The target is a YlxR domain-containing protein from unclassified Chloroflexota, possibly a single domain of it: MPQKRTPIRTCVGCGAERAKRELVRIVRTPEGTVVADATGKRSGRGAYLDPSPDCLDKGLAGGKLDHALDLQTPIAEEDRARLEEDVRRLAEERKKVLEIRR

The starting design is an 87-residue minibinder: GPIKEILKIARSYLADVNREVRANGLSRSAKRIFLMFELEMAMEENDSVQKLFERAAKEWAKENGIKEVTEETNNQFWIALMDEVMQ

Co-folded model of the target and the binder:
Amino acid sequence: MPQKRTPIRTCVGCGAERAKRELVRIVRTPEGTVVADATGKRSGRGAYLDPSPDCLDKGLAGGKLDHALDLQTPIAEEDRARLEEDVRRLAEERKKVLEIRR
Amino acid sequence: GPIKEILKIARSYLADVNREVRANGLSRSAKRIFLMFELEMAMEENDSVQKLFERAAKEWAKENGIKEVTEETNNQFWIALMDEVMQ
């Protein structure tokens, strides 16, 4: 039997289950910063977002992302702005790569 | 050894990936993601590639003084492997 081991993760924004490679990982680094994780391999506690336009906003609503990352303080405003831009950029990059592979 | 063998597999994707990078104007970040997906899918579809990766990660951990291969160790090995392939 072929070994198909596609990891599945849940989008913290909308609750959808998807293949991990289709999601953008957000990580709280050991240094305590919250960043988008392009490779999915950065050290730290992670959460996953569907690349749809609204999932970052949904993840931030009600502290869902904060809870998933076990944050002790809210994400700083400047970090939030950077995170939103990086998530959008990474979502486009992953979409493009996945489309090419088809 | 296993590290050299898994490197050879990862490098075998470079010709096709580089062609797509050029044709589609992909960033270096997108190229890295593309290479990672190729190896990950090969591992998902072929148990011998998965086992080779596991052996390579153990060898790498030993070479770096890491006693136990954890998810974090595997992630560190992934980063090192992709950095080497991207050189």

The site combines helical and loop surfaces of the target. One helical stretch presents V97, L98 and I100 among the charged E93, R94, K96 and R101, with R21 contributed by another helix. Loops supply R5, T6 and P7 near the N-terminus, as well as T39, K41 and S43. The binder lays its second helix across this site, flanked by its first helix, the connecting loop and its fourth helix.

None of these binders has been made or tested; structures and binding effects alike are predictions. Each candidate is compared with the baseline, the best design up to that point.

The first candidate, L26K, alters the loop between the binder's first two helices, where leucine rests against target K96 and I100. For this binder, the edit is predicted to hinder binding severely. No reliable bound arrangement emerges. A likely reason is that lysine replaces a hydrophobic partner for I100 while bringing a positive charge close to K96.

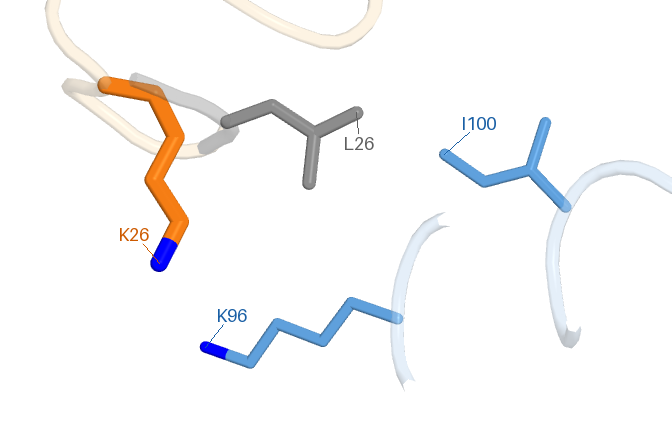
L26K near target K96 and I100, with the old side chain in gray, the new one in orange and target residues in blue. Throughout, dashed lines are the polar contacts of just the one model drawn; a bond that most other predictions lack is treated as absent in the text.

I79Q changes a fourth-helix isoleucine that lies against target K41. The expected effect on affinity is detrimental. Glutamine still touches K41 and adds a hydrogen bond to its backbone, while binder E44 loses its bond to target T6. The new bond may not repay the cost of burying an amide against the lysine's hydrocarbon stem.

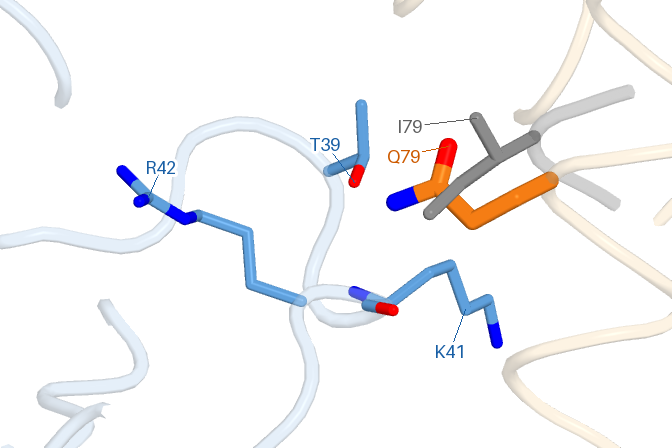
I79Q with target T39, K41 and R42.

A30M enlarges a second-helix alanine in contact with target E93. The variant is predicted to perform on par with the baseline. Methionine also reaches target K96 and V97, but binder S27 and S29 lose their hydrogen bonds to E93, and binder R32 leaves target T39. Gains and losses plausibly cancel.

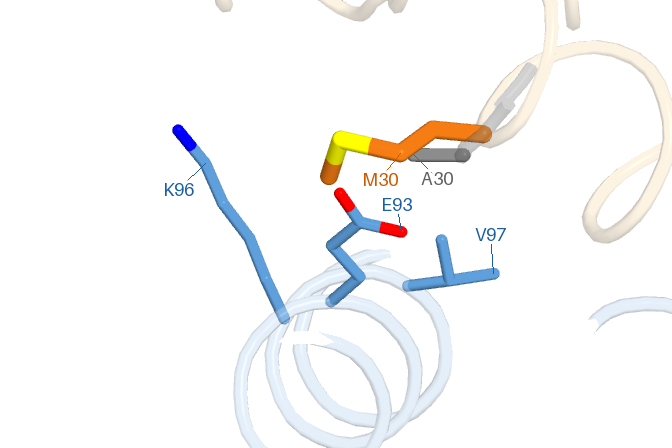
A30M with target E93, K96 and V97.

N24D/N75E makes two binder asparagines acidic. N24, in the first helix, has a backbone hydrogen bond with target K96 and touches I100; N75, in the fourth, lies against target K41. Incorporating the pair is expected to reduce affinity sharply. The complex cannot be modelled with confidence, so neither edit can be singled out. Evidently, nearby lysines do not guarantee a welcome for acids.

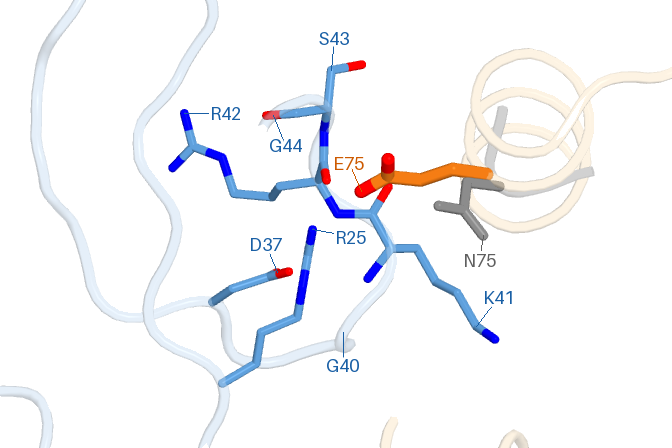
N75E, with the variant laid onto the earlier design's pose, near target residues including R25, D37, K41, R42 and S43.

N75S shortens that same neighbor of target K41. This form of the binder is predicted to grip less tightly. Serine hydrogen-bonds to the backbone of target K41 and S43 and touches R42, but binder E72 loses its bond to S43 and binder I79 leaves K41. The smaller residue seems to reseat the helix at its neighbors' expense.

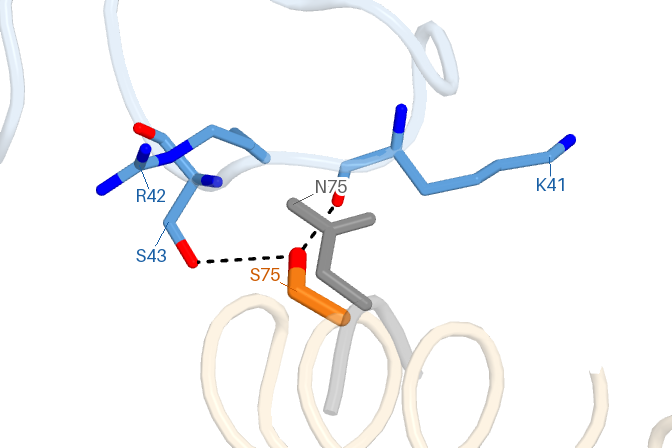
N75S with target K41, R42 and S43, the old binder laid onto the new pose.

W78F trims a fourth-helix tryptophan that also presses on target K41. Here the edit is predicted to help binding. Phenylalanine keeps the K41 contact, while binder I33 gains target R94 and V97 and binder R32 leaves target T39. The smaller ring may let the second helix settle differently while still covering the lysine's stem. W78F joins the baseline.

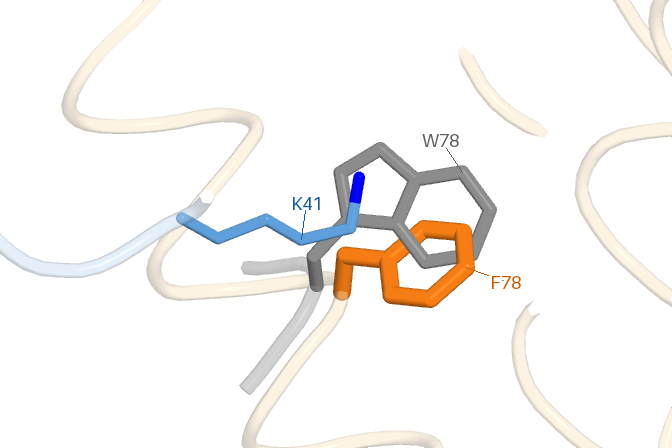
W78F beside target K41.

I79L moves the branch point of the binder isoleucine lying against target K41. No effect on affinity is expected. Leucine keeps K41 and adds target T39, so either aliphatic shape appears to serve. The baseline keeps isoleucine.

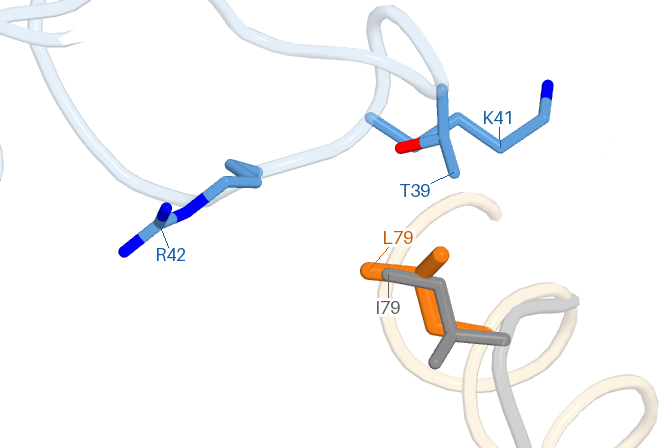
I79L with target T39, K41 and R42.

E72D/I79L combines that replacement at the K41 contact with shortening of a fourth-helix glutamate, which touches and hydrogen-bonds to target S43. The variant is predicted to outperform the baseline. Aspartate keeps the hydrogen bond and leucine again spans T39 and K41, although binder I33 loses target V97 and binder E44 its bond to target T6. Since I79L alone is neutral, the gain probably comes from E72D or the pairing; a shorter acid may give up less flexibility on binding. Both edits are carried forward.

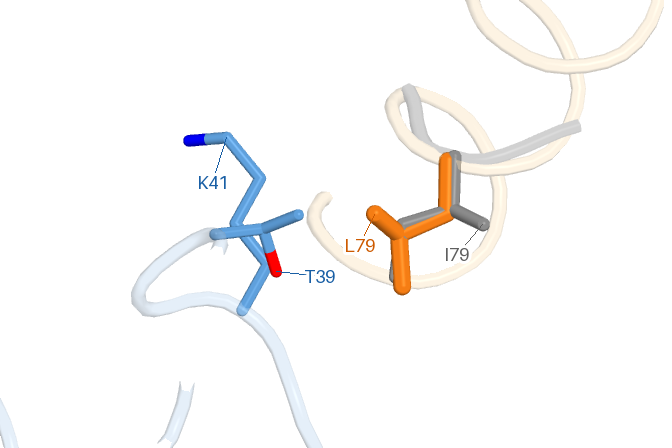
I79L, from the E72D/I79L candidate, with target T39 and K41.

Q76R lengthens a fourth-helix glutamine that only grazes target S43. Incorporating it is not expected to alter affinity. Arginine likewise just brushes S43, apparently finding no partner for its charge, and the edit is not kept.

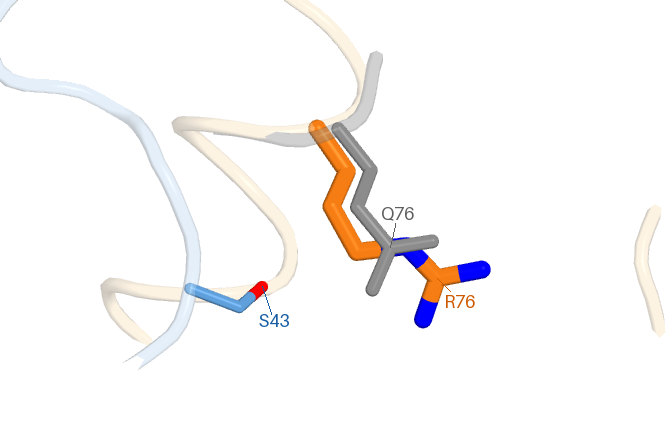
Q76R near target S43.

E44I replaces a second-helix glutamate that, in this baseline, touches target P7 and forms a salt bridge with target R21. This form is predicted to hold the target less tightly. Isoleucine makes no lasting contact, and binder F37 and M41 both lose R21. The glutamate may therefore supply a charge pair and also hold the arginine where its neighbors can pack against it.

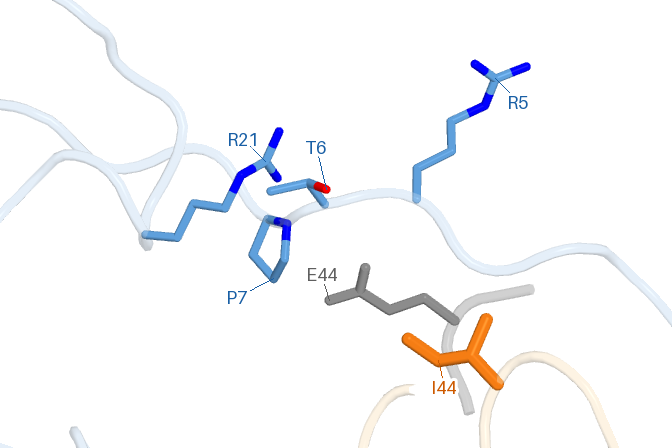
E44I with target R5, T6, P7 and R21.

S27L/N75D changes a loop serine that hydrogen-bonds to target E93, together with the asparagine against target K41. For this binder, the pair is predicted to hinder binding greatly. Leucine scarcely meets E93, and binder N24 loses its backbone bond to target K96. Aspartate forms salt bridges with target R9 and K20 and a hydrogen bond to Y48. These new partners suggest a displaced binder, though the blame cannot be divided between the edits.

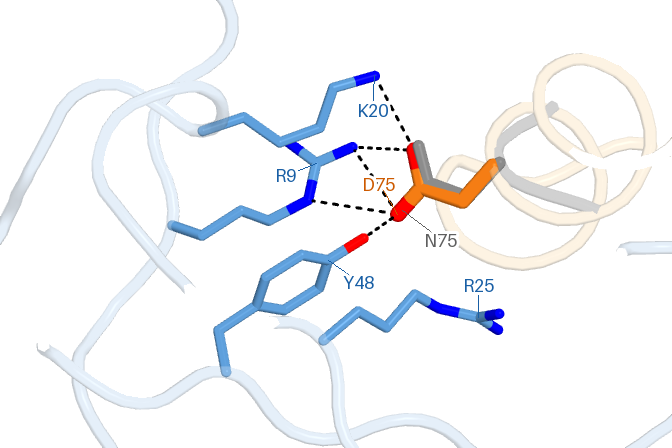
N75D with target R9, K20, R25 and Y48, the old binder laid onto the new pose.

I33L reshapes a second-helix isoleucine resting on target R94. The computed effect on affinity is beneficial. Leucine touches both E93 and R94, binder A30 regains E93, and binder E44 recovers its packing and hydrogen bond with target T6. Leucine's shape and greater preference for helices may seat the whole helix better. I33L enters the baseline.

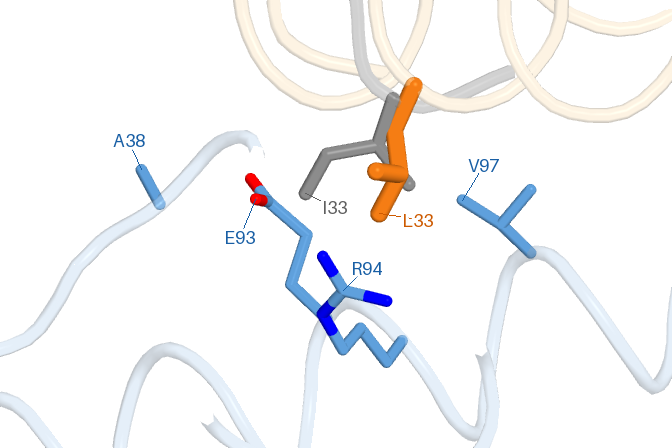
I33L with target A38, E93, R94 and V97.

E44D shortens the binder glutamate, which now touches target R5 and T6, hydrogen-bonds to T6 and pairs with R21. The variant is predicted to perform worse than the baseline. Aspartate keeps the R21 salt bridge, and binder E40 gains one too, but the R5 and T6 contacts vanish. Charge alone seems insufficient without the reach of glutamate.

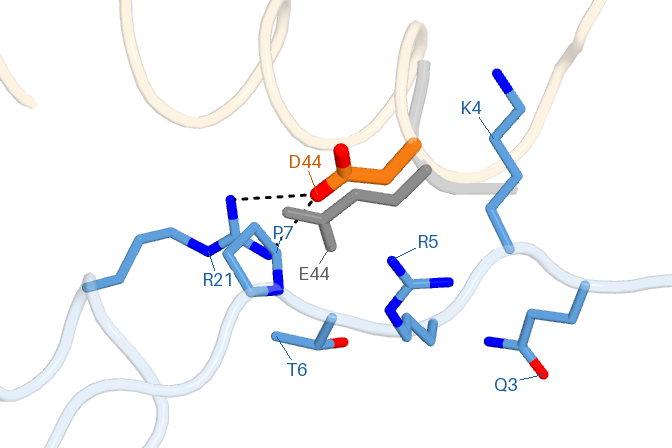
E44D with target Q3, K4, R5, T6, P7 and R21.

F37L/Q76R changes a second-helix phenylalanine that contacts target R21, R94, V97 and L98, along with a glutamine that now has no stable target contact. Incorporating both is expected to reduce affinity. Leucine reaches only L98 and R101, binder M41 loses R21, and R76 skims target S43. Given the earlier neutrality of Q76R, loss of the ring is the likelier cause.

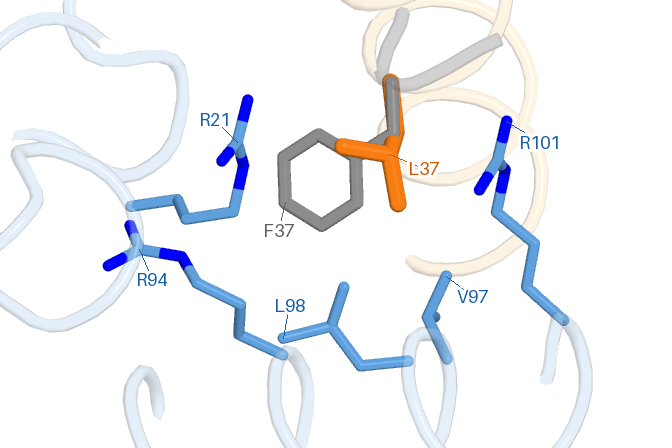
F37L, from the F37L/Q76R candidate, with target R21, R94, V97, L98 and R101.

E44N puts a short, neutral amide in place of the glutamate that engages target R5, T6 and R21. This form is predicted to grip far less tightly. Asparagine only grazes R5, and binder L33, F37 and E38 lose their packing with target R94, R21 and R101, respectively. Giving up both length and charge appears to loosen much of the second helix.

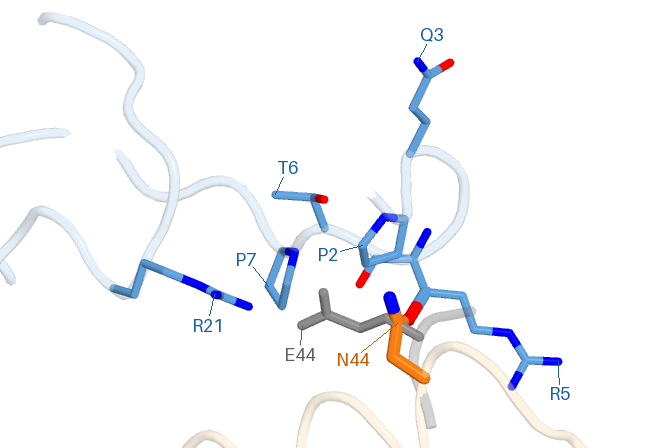
E44N with target P2, Q3, R5, T6, P7 and R21.

K62S replaces a third-helix lysine that makes no persistent contact with the target. The edit is predicted to be binding-neutral. Serine makes none either, as expected away from the interface, and the baseline is unchanged.

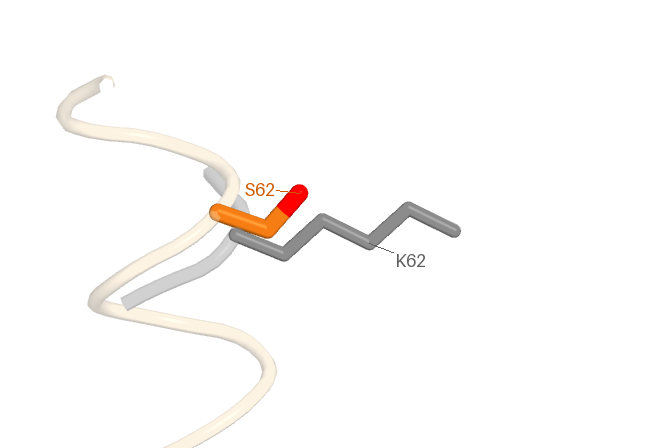
K62S, with no target residue close enough to be drawn.

L33I/F37L restores isoleucine where leucine touches target E93 and R94, and replaces the ring contacting target R21, R94, V97 and L98. The expected effect on affinity is strongly detrimental. I33 touches only V97, L37 only R21, and binder E44 loses target T6. The two positions lie a helical turn apart, so their packing losses may compound.

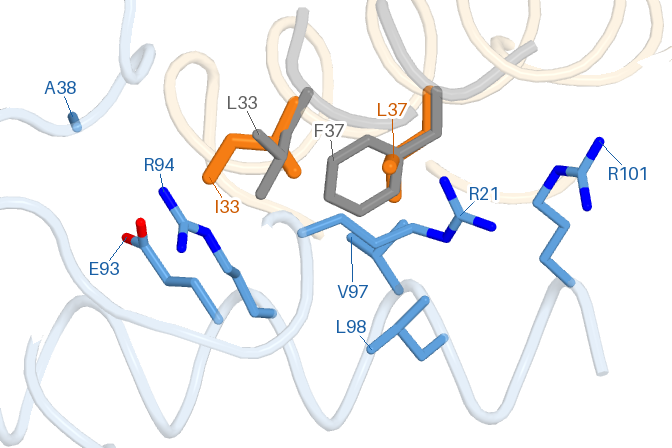
L33I/F37L with target R21, A38, E93, R94, V97, L98 and R101.

L33M puts an unbranched chain in place of the leucine against target E93 and R94. The variant is predicted to fall short of the baseline. Methionine keeps both partners and adds target V97, so the contacts do not explain the result. Its greater flexibility is one possible cost.

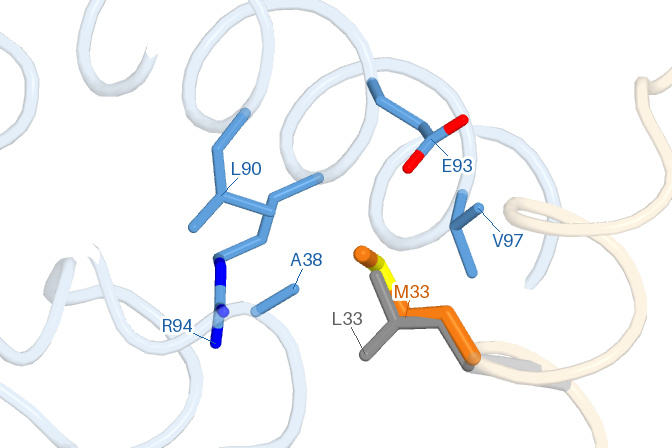
L33M with target A38, L90, E93, R94 and V97.

F37L alone removes the ring that spans target R21, R94, V97 and L98. Incorporating it is expected to reduce affinity. Leucine touches only R21 and R101, although binder L33 picks up V97. Every L37 variant engages less of this surface, suggesting that it takes a broad ring to cover the hydrophobic patch and the arginines around it.

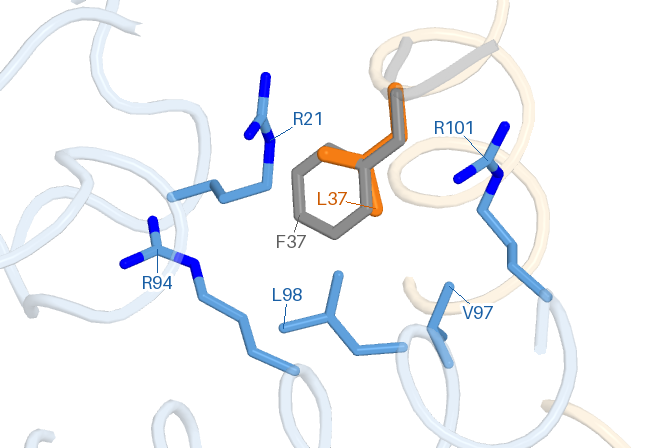
F37L with target R21, R94, V97, L98 and R101.

The best design overall is I33L/E72D/W78F/I79L, which has a confidently modelled interface and is predicted to bind far better than the starting design.

Its sequence is: GPIKEILKIARSYLADVNREVRANGLSRSAKRLFLMFELEMAMEENDSVQKLFERAAKEWAKENGIKEVTEDTNNQFFLALMDEVMQ

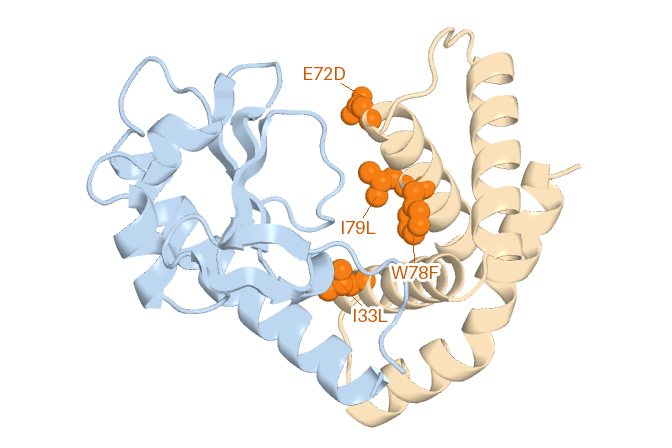
The final complex, with the target in pale blue, the binder in pale orange and the side chains that differ from the start as orange spheres.

Against this target, the predictions favor a well-fitted hydrophobic core with precisely placed acids. On the binder's second helix, position 37 prefers phenylalanine to leucine against target R21, R94, V97 and L98, and position 33 prefers leucine to isoleucine or methionine. Position 44 needs both the charge and the length of glutamate to join target R21 and T6. In the preceding loop, leucine at 26 suits target K96 and I100, where lysine is strongly disfavored.

Around target K41, the predictions favor binder N75, phenylalanine over tryptophan at 78, and an aliphatic residue at 79, with D72, alongside L79, bonding to target S43. Binder E38 and E40 pair with target R101 and K41, and S27 and S29 bond to target E93, though none is varied alone. Positions 30, 62 and 76 tolerate the edits tried. The changes to avoid are those that shrink F37, alter E44, or add polar contacts at 75 or 79 at the cost of existing ones.